# Fitting a Nanobody to a Lysine-Rich Site on an Lrp/AsnC Regulator

A surface rich in lysine and glutamate poses a chemical problem: these side chains are flexible and well hydrated, so a binder must compensate for any water it displaces. The site studied here, on an Lrp/AsnC family transcriptional regulator from Candidatus Bathyarchaeota archaeon, mixed such charges with nonpolar groups across a helix and a neighbouring strand. All structures and binding effects below were inferred by computation rather than observed.

Target sequence: MKFISSQCYLNIGLEAIILVRVSSSFQGNIEKVLKISGVKKVYELTGDIDLLIEVEASSETDLRRIVDEILNIKGVESTDTRVILSRMVK

Starting nanobody (VHH): EVQLAESGGGLVEPGGSLRLSCAASGRGVRIGSMGWGRQAPGKQRELVATIWGDGSIEYVDSVKGRFTISRDNAKNTVYLQMNSLKPEDTAVYYCNAVFRNSSGVYKLSWGQGTQVTVSS

Modelled complex:
């Protein structure tokens, strides 16, 4: 059995969604969210959650960085991060 | 999706100039911000210059006064005029664009990159 290097183990990535509430001062800042490394897509939603953000992170530390950068954008009020366990697409 | 076609990289001596260009195309998309990032060997990709959707412009501090970003909205083409180039500007330069697709989803696309090498 060949040993897989620790570099391969450390490169296991995380996929997550981040649910975000924003204030009125967020106007125009979706583009800034997309410039954060690791952010893949942003959806505007109806209802009490304003954005769904799909992210890929190289580690839990990298995911925390992404969350922190989102929280630093003017008008972001709160985030709720959910790590994706599986996805099905048609 | 948005396709990004970059050109203009090359080898120059310190103090030299290069002009990068990048045309964006895609069906059923609305292109917002356009800009440039770069990745030097062994480093993470960094944003260099952005024209935001509202027309405002931002640069990373290390290029202010030397690089100028501009955009031709009719052609969805962004340019980066790079003057007074230094060895530390050596990197692969990537064009990027934020777009909204026909389903209303916002995404960021990156080009394939063009090498800029500043060396004597």
């Amino acid at each position: 059995m060949k040993f897989i290097s620790s570099q391969c183990y450390l490169n296991i990535g995380l996929e997550a969604i981040i649910l975000v509430r924003v204030s009125s001062s967020f106007q125009g800042n979706i583009e800034k969210v997309l410039k954060i490394s690791g952010v893949k897509k942003v959806y505007e939603l109806t209802g009490d959650i304003d954005l769904l953000i799909e992210v890929e992170a190289s580690s839990e530390t990298d995911l925390r960085r992404i969350v922190d950068e989102i929280l630093n954008i003017k008008g972001v009020e709160s985030t709720d991060t959910r790590v994706i366990l599986s996805r099905m697409v048609k | 999706e948005v396709q990004l076609a970059e050109s203009g990289g090359g080898l120059v001596e310190p103090g030299g100039s290069l002009r990068l260009s990048c045309a964006a195309s895609g069906r059923g998309v609305r292109i917002g911000s356009m800009g440039w990032g770069r990745q030097a060997p062994g480093k993470q990709r960094e944003l260099v210059a952005t024209i935001w959707g509202d027309g405002s412009i931002e640069y990373v501090d290390s290029v202010k006064g030397r690089f100028t970003i501009s955009r031709d909205n009719a052609k969805n083409t962004v340019y980066l005029q790079m003057n007074s180039l230094k060895p530390e500007d050596t990197a692969v330069y990537y064009c990027n664009a934020v777009f909204r697709n026909s389903s209303g989803v916002y995404k960021l696309s990156w080009g394939q990159g063009t090498q800029v090498t500043v060396s004597s």

Numbering runs sequentially along each chain, without an antibody scheme. Each mutant carried one replacement in the binder and was compared with the best design so far, from which it was made.

## 1. Tryptophan 52 to aspartate

The binder's Trp52, in CDR2, lay against Glu31, Lys32 and Lys35 of the target helix. Following its replacement by aspartate, the complex was predicted to be far less stable. No reliable binding geometry emerged. A small carboxylate probably could not substitute for a broad ring resting on these long side chains.

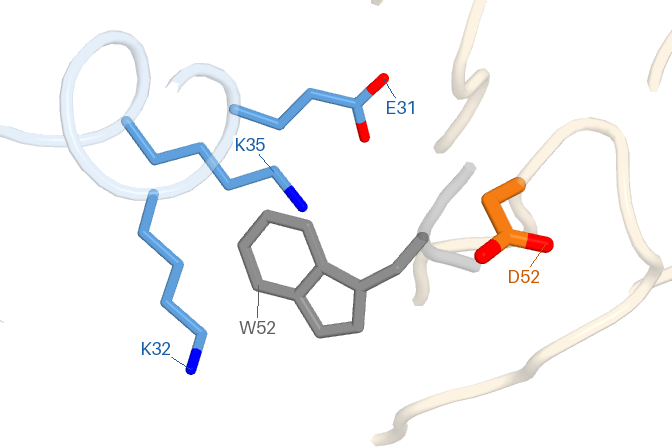
Tryptophan 52 to aspartate near target Glu31, Lys32 and Lys35, with the old side chain gray, the new one orange and target residues blue. Only one of the repeated predictions is pictured each time, with dashes for its possible hydrogen bonds; the text follows the consensus of the predictions, so the two can differ.

## 2. Leucine 108 to isoleucine

Leu108, in the binder's CDR3, contacted target Leu34 and Lys35. The isoleucine replacement was computed to be roughly affinity-neutral and was not kept. The isomer touched the same residues, while binder Ser33 gained a hydrogen bond to target Lys35 and binder Gly53 lost its backbone bond to target Glu31. These changes may have offset each other.

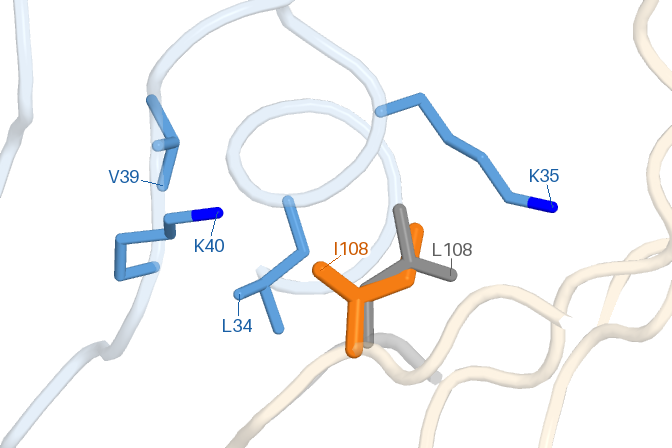
Leucine 108 to isoleucine, with target Leu34, Lys35, Val39 and Lys40.

## 3. Glutamate 58 to tyrosine

The binder's Glu58, in CDR2, formed a salt bridge with target Lys32. With tyrosine there, predicted affinity went sharply down. The mutant could not be placed dependably on the target, which suggested that the charge pair helped to position CDR2.

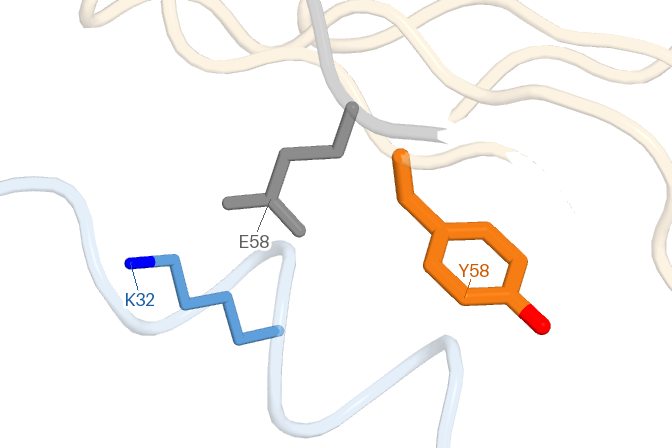
Glutamate 58 to tyrosine, with target Lys32.

## 4. Glycine 35 to glutamate

Gly35, in the binder's CDR1, had no lasting contact with the target. Following the change to glutamate, the modelled complex was much less stable. Its arrangement was uncertain, so contacts offered no explanation. Although target Lys35 was nearby, there may have been no room for a charged side chain.

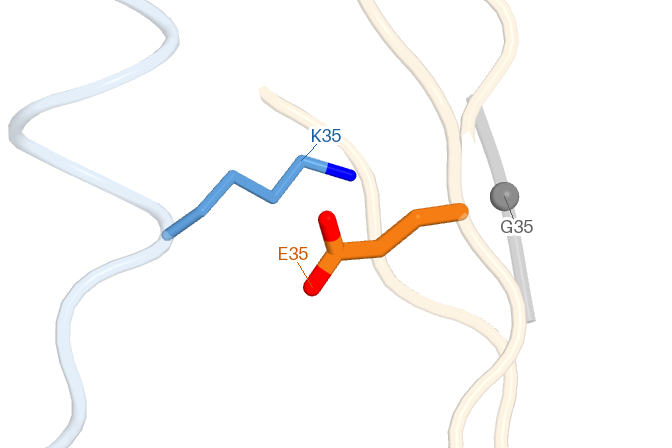
Glycine 35 to glutamate, laid onto the earlier design's pose, with target Lys35.

## 5. Tyrosine 106 to valine

The binder's Tyr106, in CDR3, rested on target Ile30 and Glu44, and its backbone hydrogen-bonded to that of target Val42. Valine was predicted to be strongly affinity-reducing. No clear binding mode remained. Valine could in principle make the same backbone bond, so the loss probably reflected the ring's reach between helix and strand.

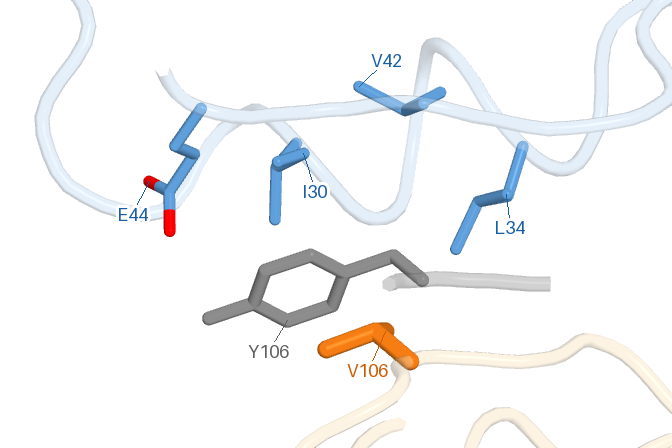
Tyrosine 106 to valine, with target Ile30, Leu34, Val42 and Glu44.

## 6. Valine 105 to leucine

Val105, in the binder's CDR3, sat against Lys41 and Tyr43 of the target strand. With leucine, computed affinity went down. Leucine touched the same residues, but binder Lys107 lost contact with target Lys41. Valine's compact, β-branched shape may have better suited a segment running alongside a strand.

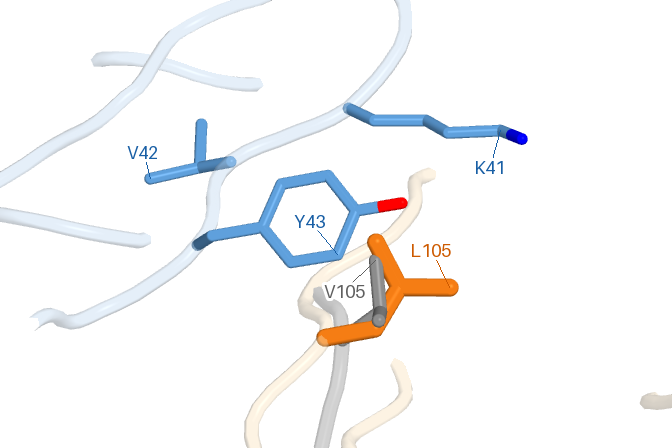
Valine 105 to leucine, with target Lys41, Val42 and Tyr43.

## 7. Lysine 107 to glutamate

The binder's Lys107, in CDR3, lay against target Lys41. Following its replacement by glutamate, the complex was predicted to be more stable, and this mutant became the best design so far. Glu107 kept the contact without forming an evident salt bridge. The likely benefit was the exchange of a positive charge for a negative one beside target Lys40 and Lys41.

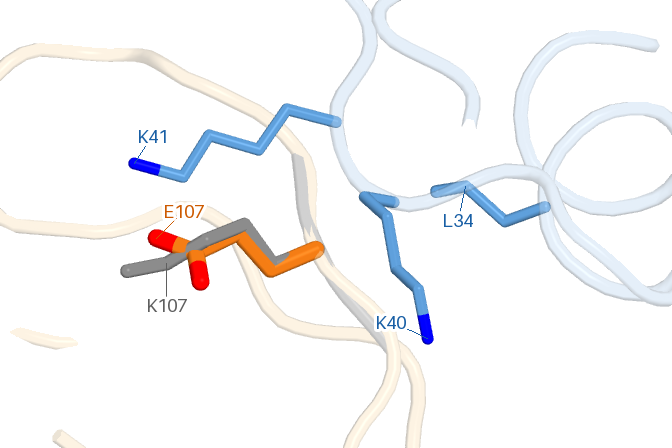
Lysine 107 to glutamate, with target Leu34, Lys40 and Lys41.

## 8. Serine 33 to aspartate

Ser33, in the binder's CDR1, hydrogen-bonded to target Glu31 through both backbone and side chain. Aspartate was computed to be strongly affinity-reducing. The backbone bond survived, but the new carboxylate pressed against Glu31. Binder Thr50 gained a hydrogen bond to target Lys35, while binder Gly53 and Glu58 lost their bonds to the helix. Repulsion between the acids probably disturbed this whole region.

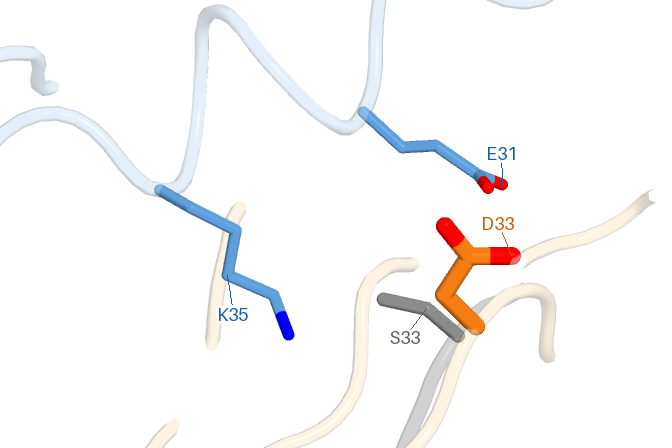
Serine 33 to aspartate, with target Glu31 and Lys35.

## 9. Glycine 53 to serine

The binder's Gly53, in CDR2, bonded to target Glu31 through its backbone. With serine, predicted affinity went up, and the replacement was carried forward alongside Glu107. The new side chain hydrogen-bonded to Glu31. A hydroxyl probably suited this spot because it could donate to the carboxylate while adding little bulk.

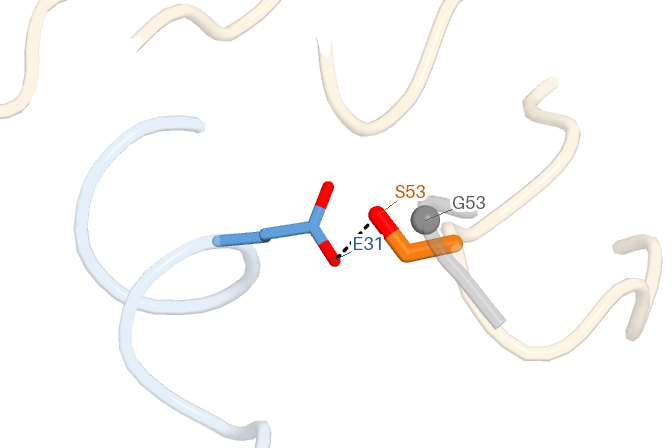
Glycine 53 to serine, with target Glu31.

## 10. Tryptophan 52 to aspartate, with Ser53 and Glu107

In the updated binder, Trp52 still covered target Glu31, Lys32 and Lys35. Following the change to aspartate, the modelled complex was far less stable. Asp52 sat close to the like-charged Glu31, binder Ser53 lost its hydrogen bond to that residue, and binder Glu58 parted from target Lys32. Lost packing and added repulsion probably both contributed.

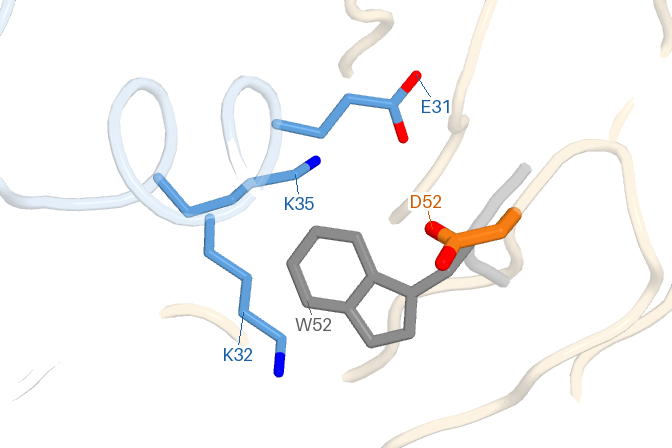
Tryptophan 52 to aspartate, with target Glu31, Lys32 and Lys35.

## 11. Valine 98 to isoleucine

Val98, in the binder's CDR3, touched target Glu31 and Leu34. Isoleucine was predicted to be affinity-reducing. It also reached target Lys35, to which binder Thr50 gained a hydrogen bond, but binder Ser33 lost its side-chain bond to target Glu31. The extra carbon may have shifted its neighbours in a space that valine already filled.

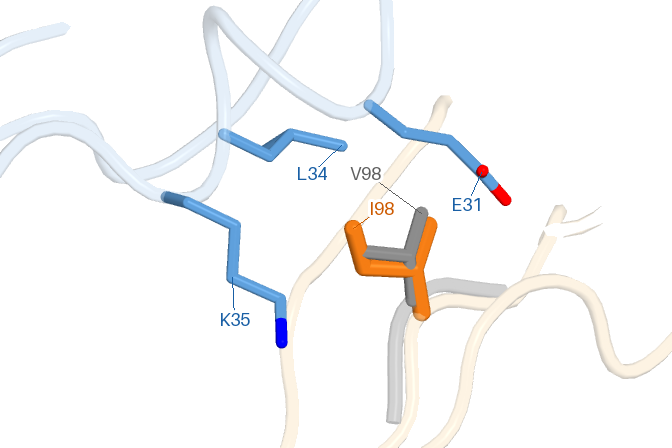
Valine 98 to isoleucine, with target Glu31, Leu34 and Lys35.

## 12. Valine 105 to leucine, with Ser53 and Glu107

The binder's Val105 still contacted target Lys41 and Tyr43. With leucine, computed affinity went down steeply. No contacts were gained or lost, so they did not explain the result. It was consistent with a preference for valine's shape, and suggested that the Lys107 contact lost in mutant 6 was not the whole explanation there.

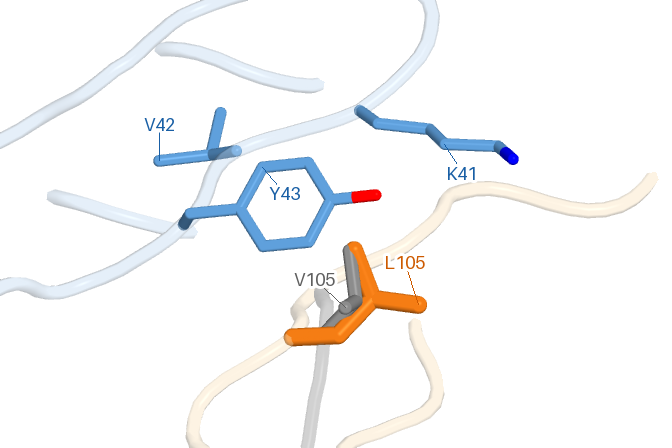
Valine 105 to leucine, with target Lys41, Val42 and Tyr43.

## 13. Leucine 108 to isoleucine, with Ser53 and Glu107

The binder's Leu108 still lay on target Leu34 and Lys35. Following its replacement by isoleucine, the complex was predicted to be more stable, making this the best design so far.

Ile108 kept the same partners while its neighbours adjusted. Binder Ser33 switched its side-chain hydrogen bond from target Glu31 to Lys35. Binder Tyr106 gained contact with target Leu34 but lost a hydrogen bond it had by then formed to target Glu44, and binder Val98 drew away from Glu31. Better packing around Leu34 may have helped. Since mutant 2 had been about neutral, the benefit apparently depended on Ser53, Glu107 or both.

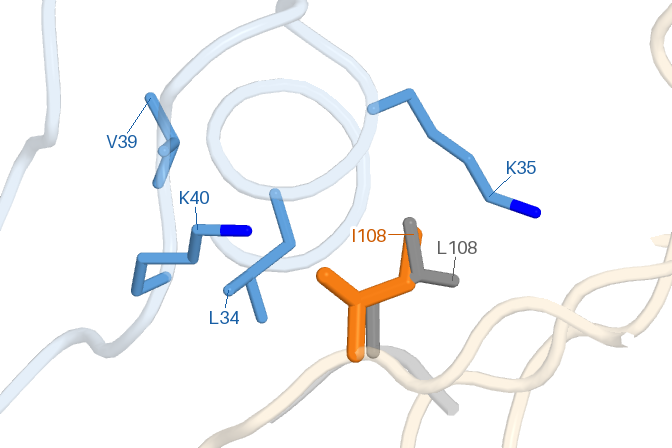
Leucine 108 to isoleucine, with target Leu34, Lys35, Val39 and Lys40.

## 14. Valine 98 to isoleucine, with Ile108

The binder's Val98 now touched only target Leu34. Isoleucine was computed to be about affinity-neutral and was not adopted. It extended to target Glu31 and Lys35, but binder Tyr106 lost contact with Leu34. As in mutant 11, new packing seemed to come at a neighbour's expense.

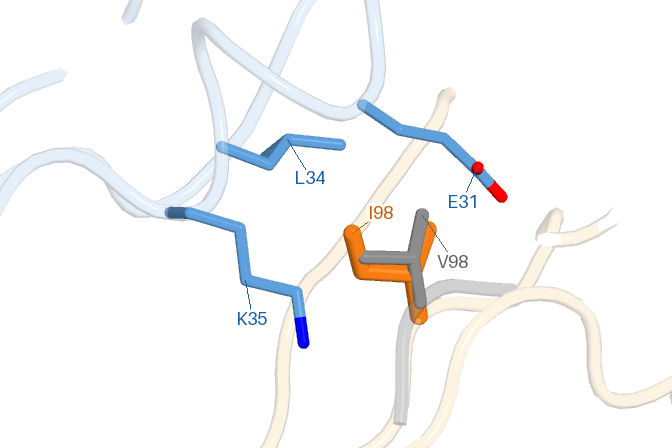
Valine 98 to isoleucine, with target Glu31, Leu34 and Lys35.

## 15. Valine 98 to phenylalanine

Binder Val98, resting on target Leu34, was next replaced by phenylalanine. Predicted affinity fell sharply. The ring touched target Glu31, Leu34 and Lys35. Binder Tyr106 regained its hydrogen bond to target Glu44 but left Leu34, and binder Ser33 lost its bond to Lys35. A space that at best tolerated isoleucine was probably too small for a ring.

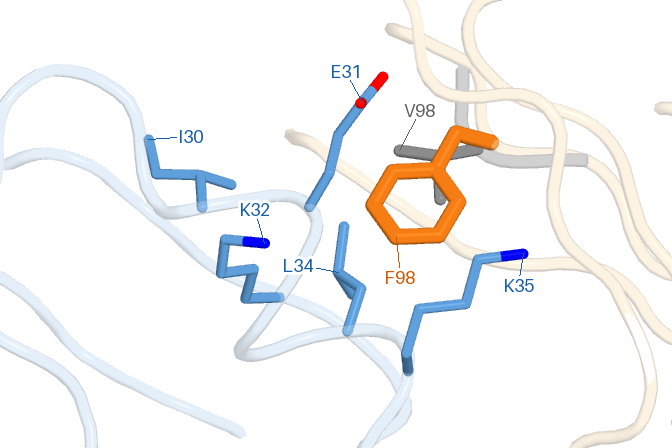
Valine 98 to phenylalanine, with target Ile30, Glu31, Lys32, Leu34 and Lys35.

## 16. Asparagine 96 to proline

Asn96, at the base of the binder's CDR3, hydrogen-bonded to target Lys35. Following the change to proline, the modelled complex was less stable. Pro96 made no persistent target contact, and binder Tyr106 slipped off target Leu34. Proline lacked the amide that accepted the bond and may also have strained the backbone.

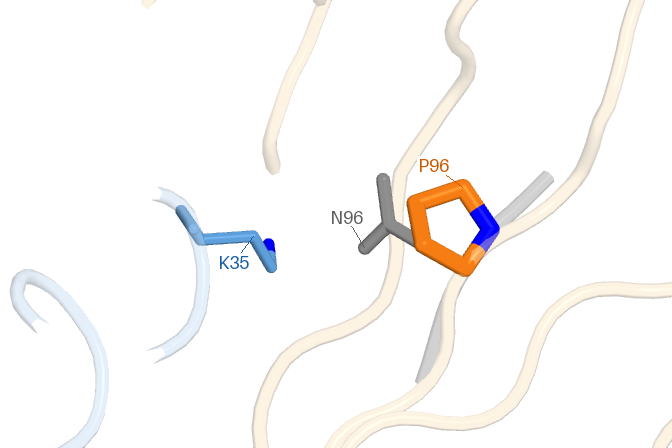
Asparagine 96 to proline, with target Lys35.

## 17. Isoleucine 108 to arginine

The binder's Ile108 contacted target Leu34 and Lys35. Arginine was predicted to be strongly affinity-reducing. The mutant had no dependable placement on the target. A long, positive side chain was probably a poor match for a nonpolar patch bordered by target Lys35 and Lys40.

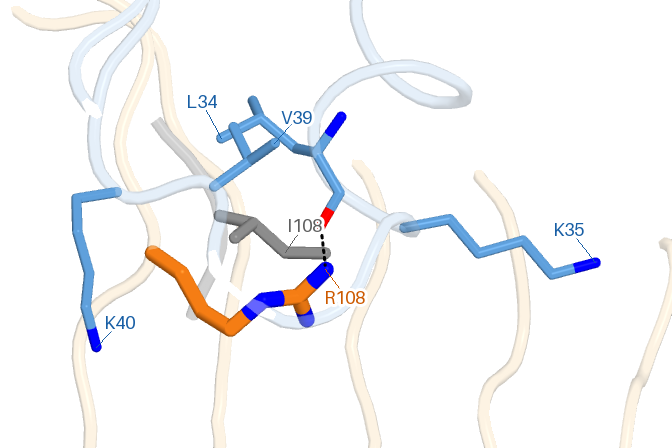
Isoleucine 108 to arginine, with target Leu34, Lys35, Val39 and Lys40.

## 18. Serine 53 to lysine

By this stage, the binder's Ser53 bonded to target Glu31 through both backbone and hydroxyl. With lysine, computed affinity went down. Despite its opposite charge, Lys53 held no stable contact with the target. Binder Ser33 and Val98 regained interactions with Glu31, but binder Trp52 lost contact with target Lys35. The position seemed to need a short, well-placed donor more than a positive charge.

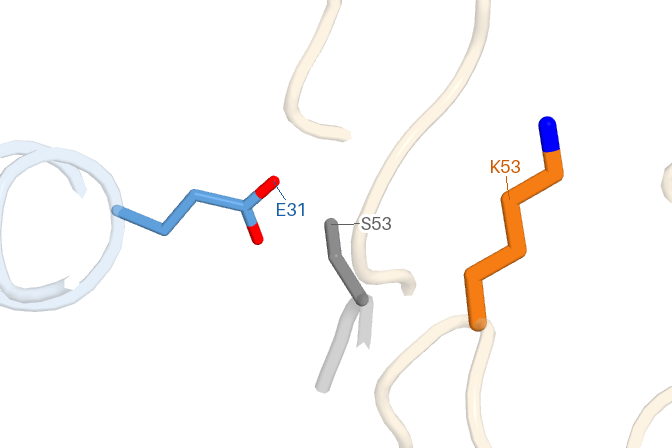
Serine 53 to lysine, with target Glu31.

## 19. Tryptophan 52 to leucine

Binder Trp52, spanning target Glu31, Lys32 and Lys35, was replaced by leucine. The resulting complex was predicted to be less stable. Leu52 only grazed Glu31 and Lys32, and binder Tyr106 lost contact with target Leu34. Leucine avoided aspartate's repulsion but apparently lacked the breadth to cover the helix.

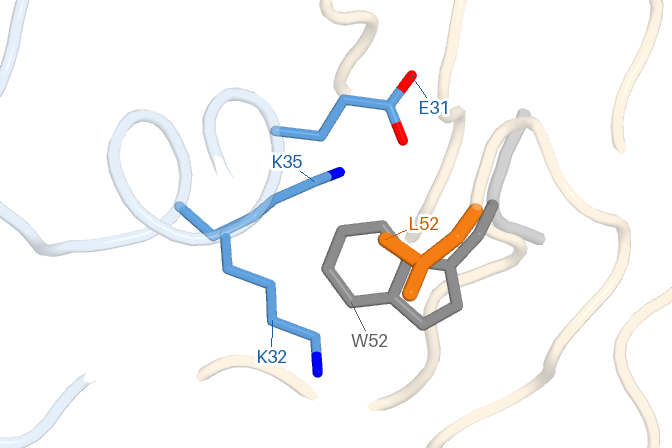
Tryptophan 52 to leucine, with target Glu31, Lys32 and Lys35.

## The resulting design

The best design overall was mutant 13, combining glycine 53 to serine, lysine 107 to glutamate and leucine 108 to isoleucine. It was predicted to bind far better than the starting nanobody, through a confidently modelled interface.

Final sequence: EVQLAESGGGLVEPGGSLRLSCAASGRGVRIGSMGWGRQAPGKQRELVATIWSDGSIEYVDSVKGRFTISRDNAKNTVYLQMNSLKPEDTAVYYCNAVFRNSSGVYEISWGQGTQVTVSS

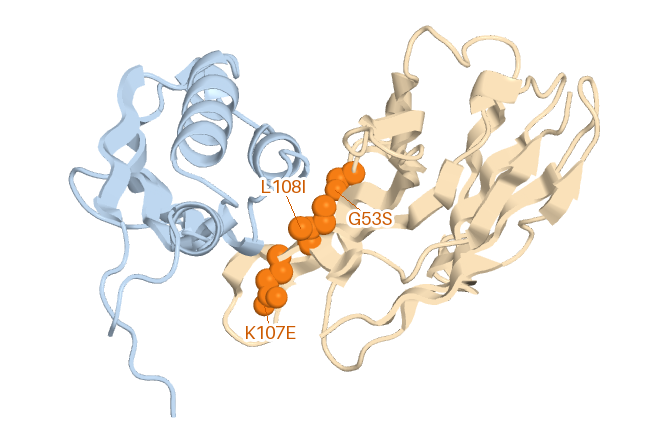
The final complex, with the target pale blue, the binder pale orange and side chains that differ from the start as orange spheres.

## What this target wants from a binder

On the target helix, the predictions favored a broad aromatic ring at binder position 52, surrounded by matched polar groups: small hydroxyls at 33 and 53, a carboxylate at 58 for target Lys32, and an amide at 96 for target Lys35. Binder Leu47, which also lay against Lys35, was never varied.

Around target Leu34 and along the strand, they favored compact, branched side chains in the binder, with valine at 98 and 105 and, once Ser53 and Glu107 were present, isoleucine at 108. They also favored tyrosine at 106, spanning helix and strand, and a negative charge at 107 beside target Lys41.

The predictions disfavored acids at binder positions 33 and 52 near target Glu31, positive charges at 107 and 108, smaller substitutes for the aromatic rings, and added bulk at 98 or 105. Nor was an opposite charge nearby sufficient, as glutamate at binder position 35 and lysine at 53 suggested: a charged group was favored only where its side chain also appeared to fit.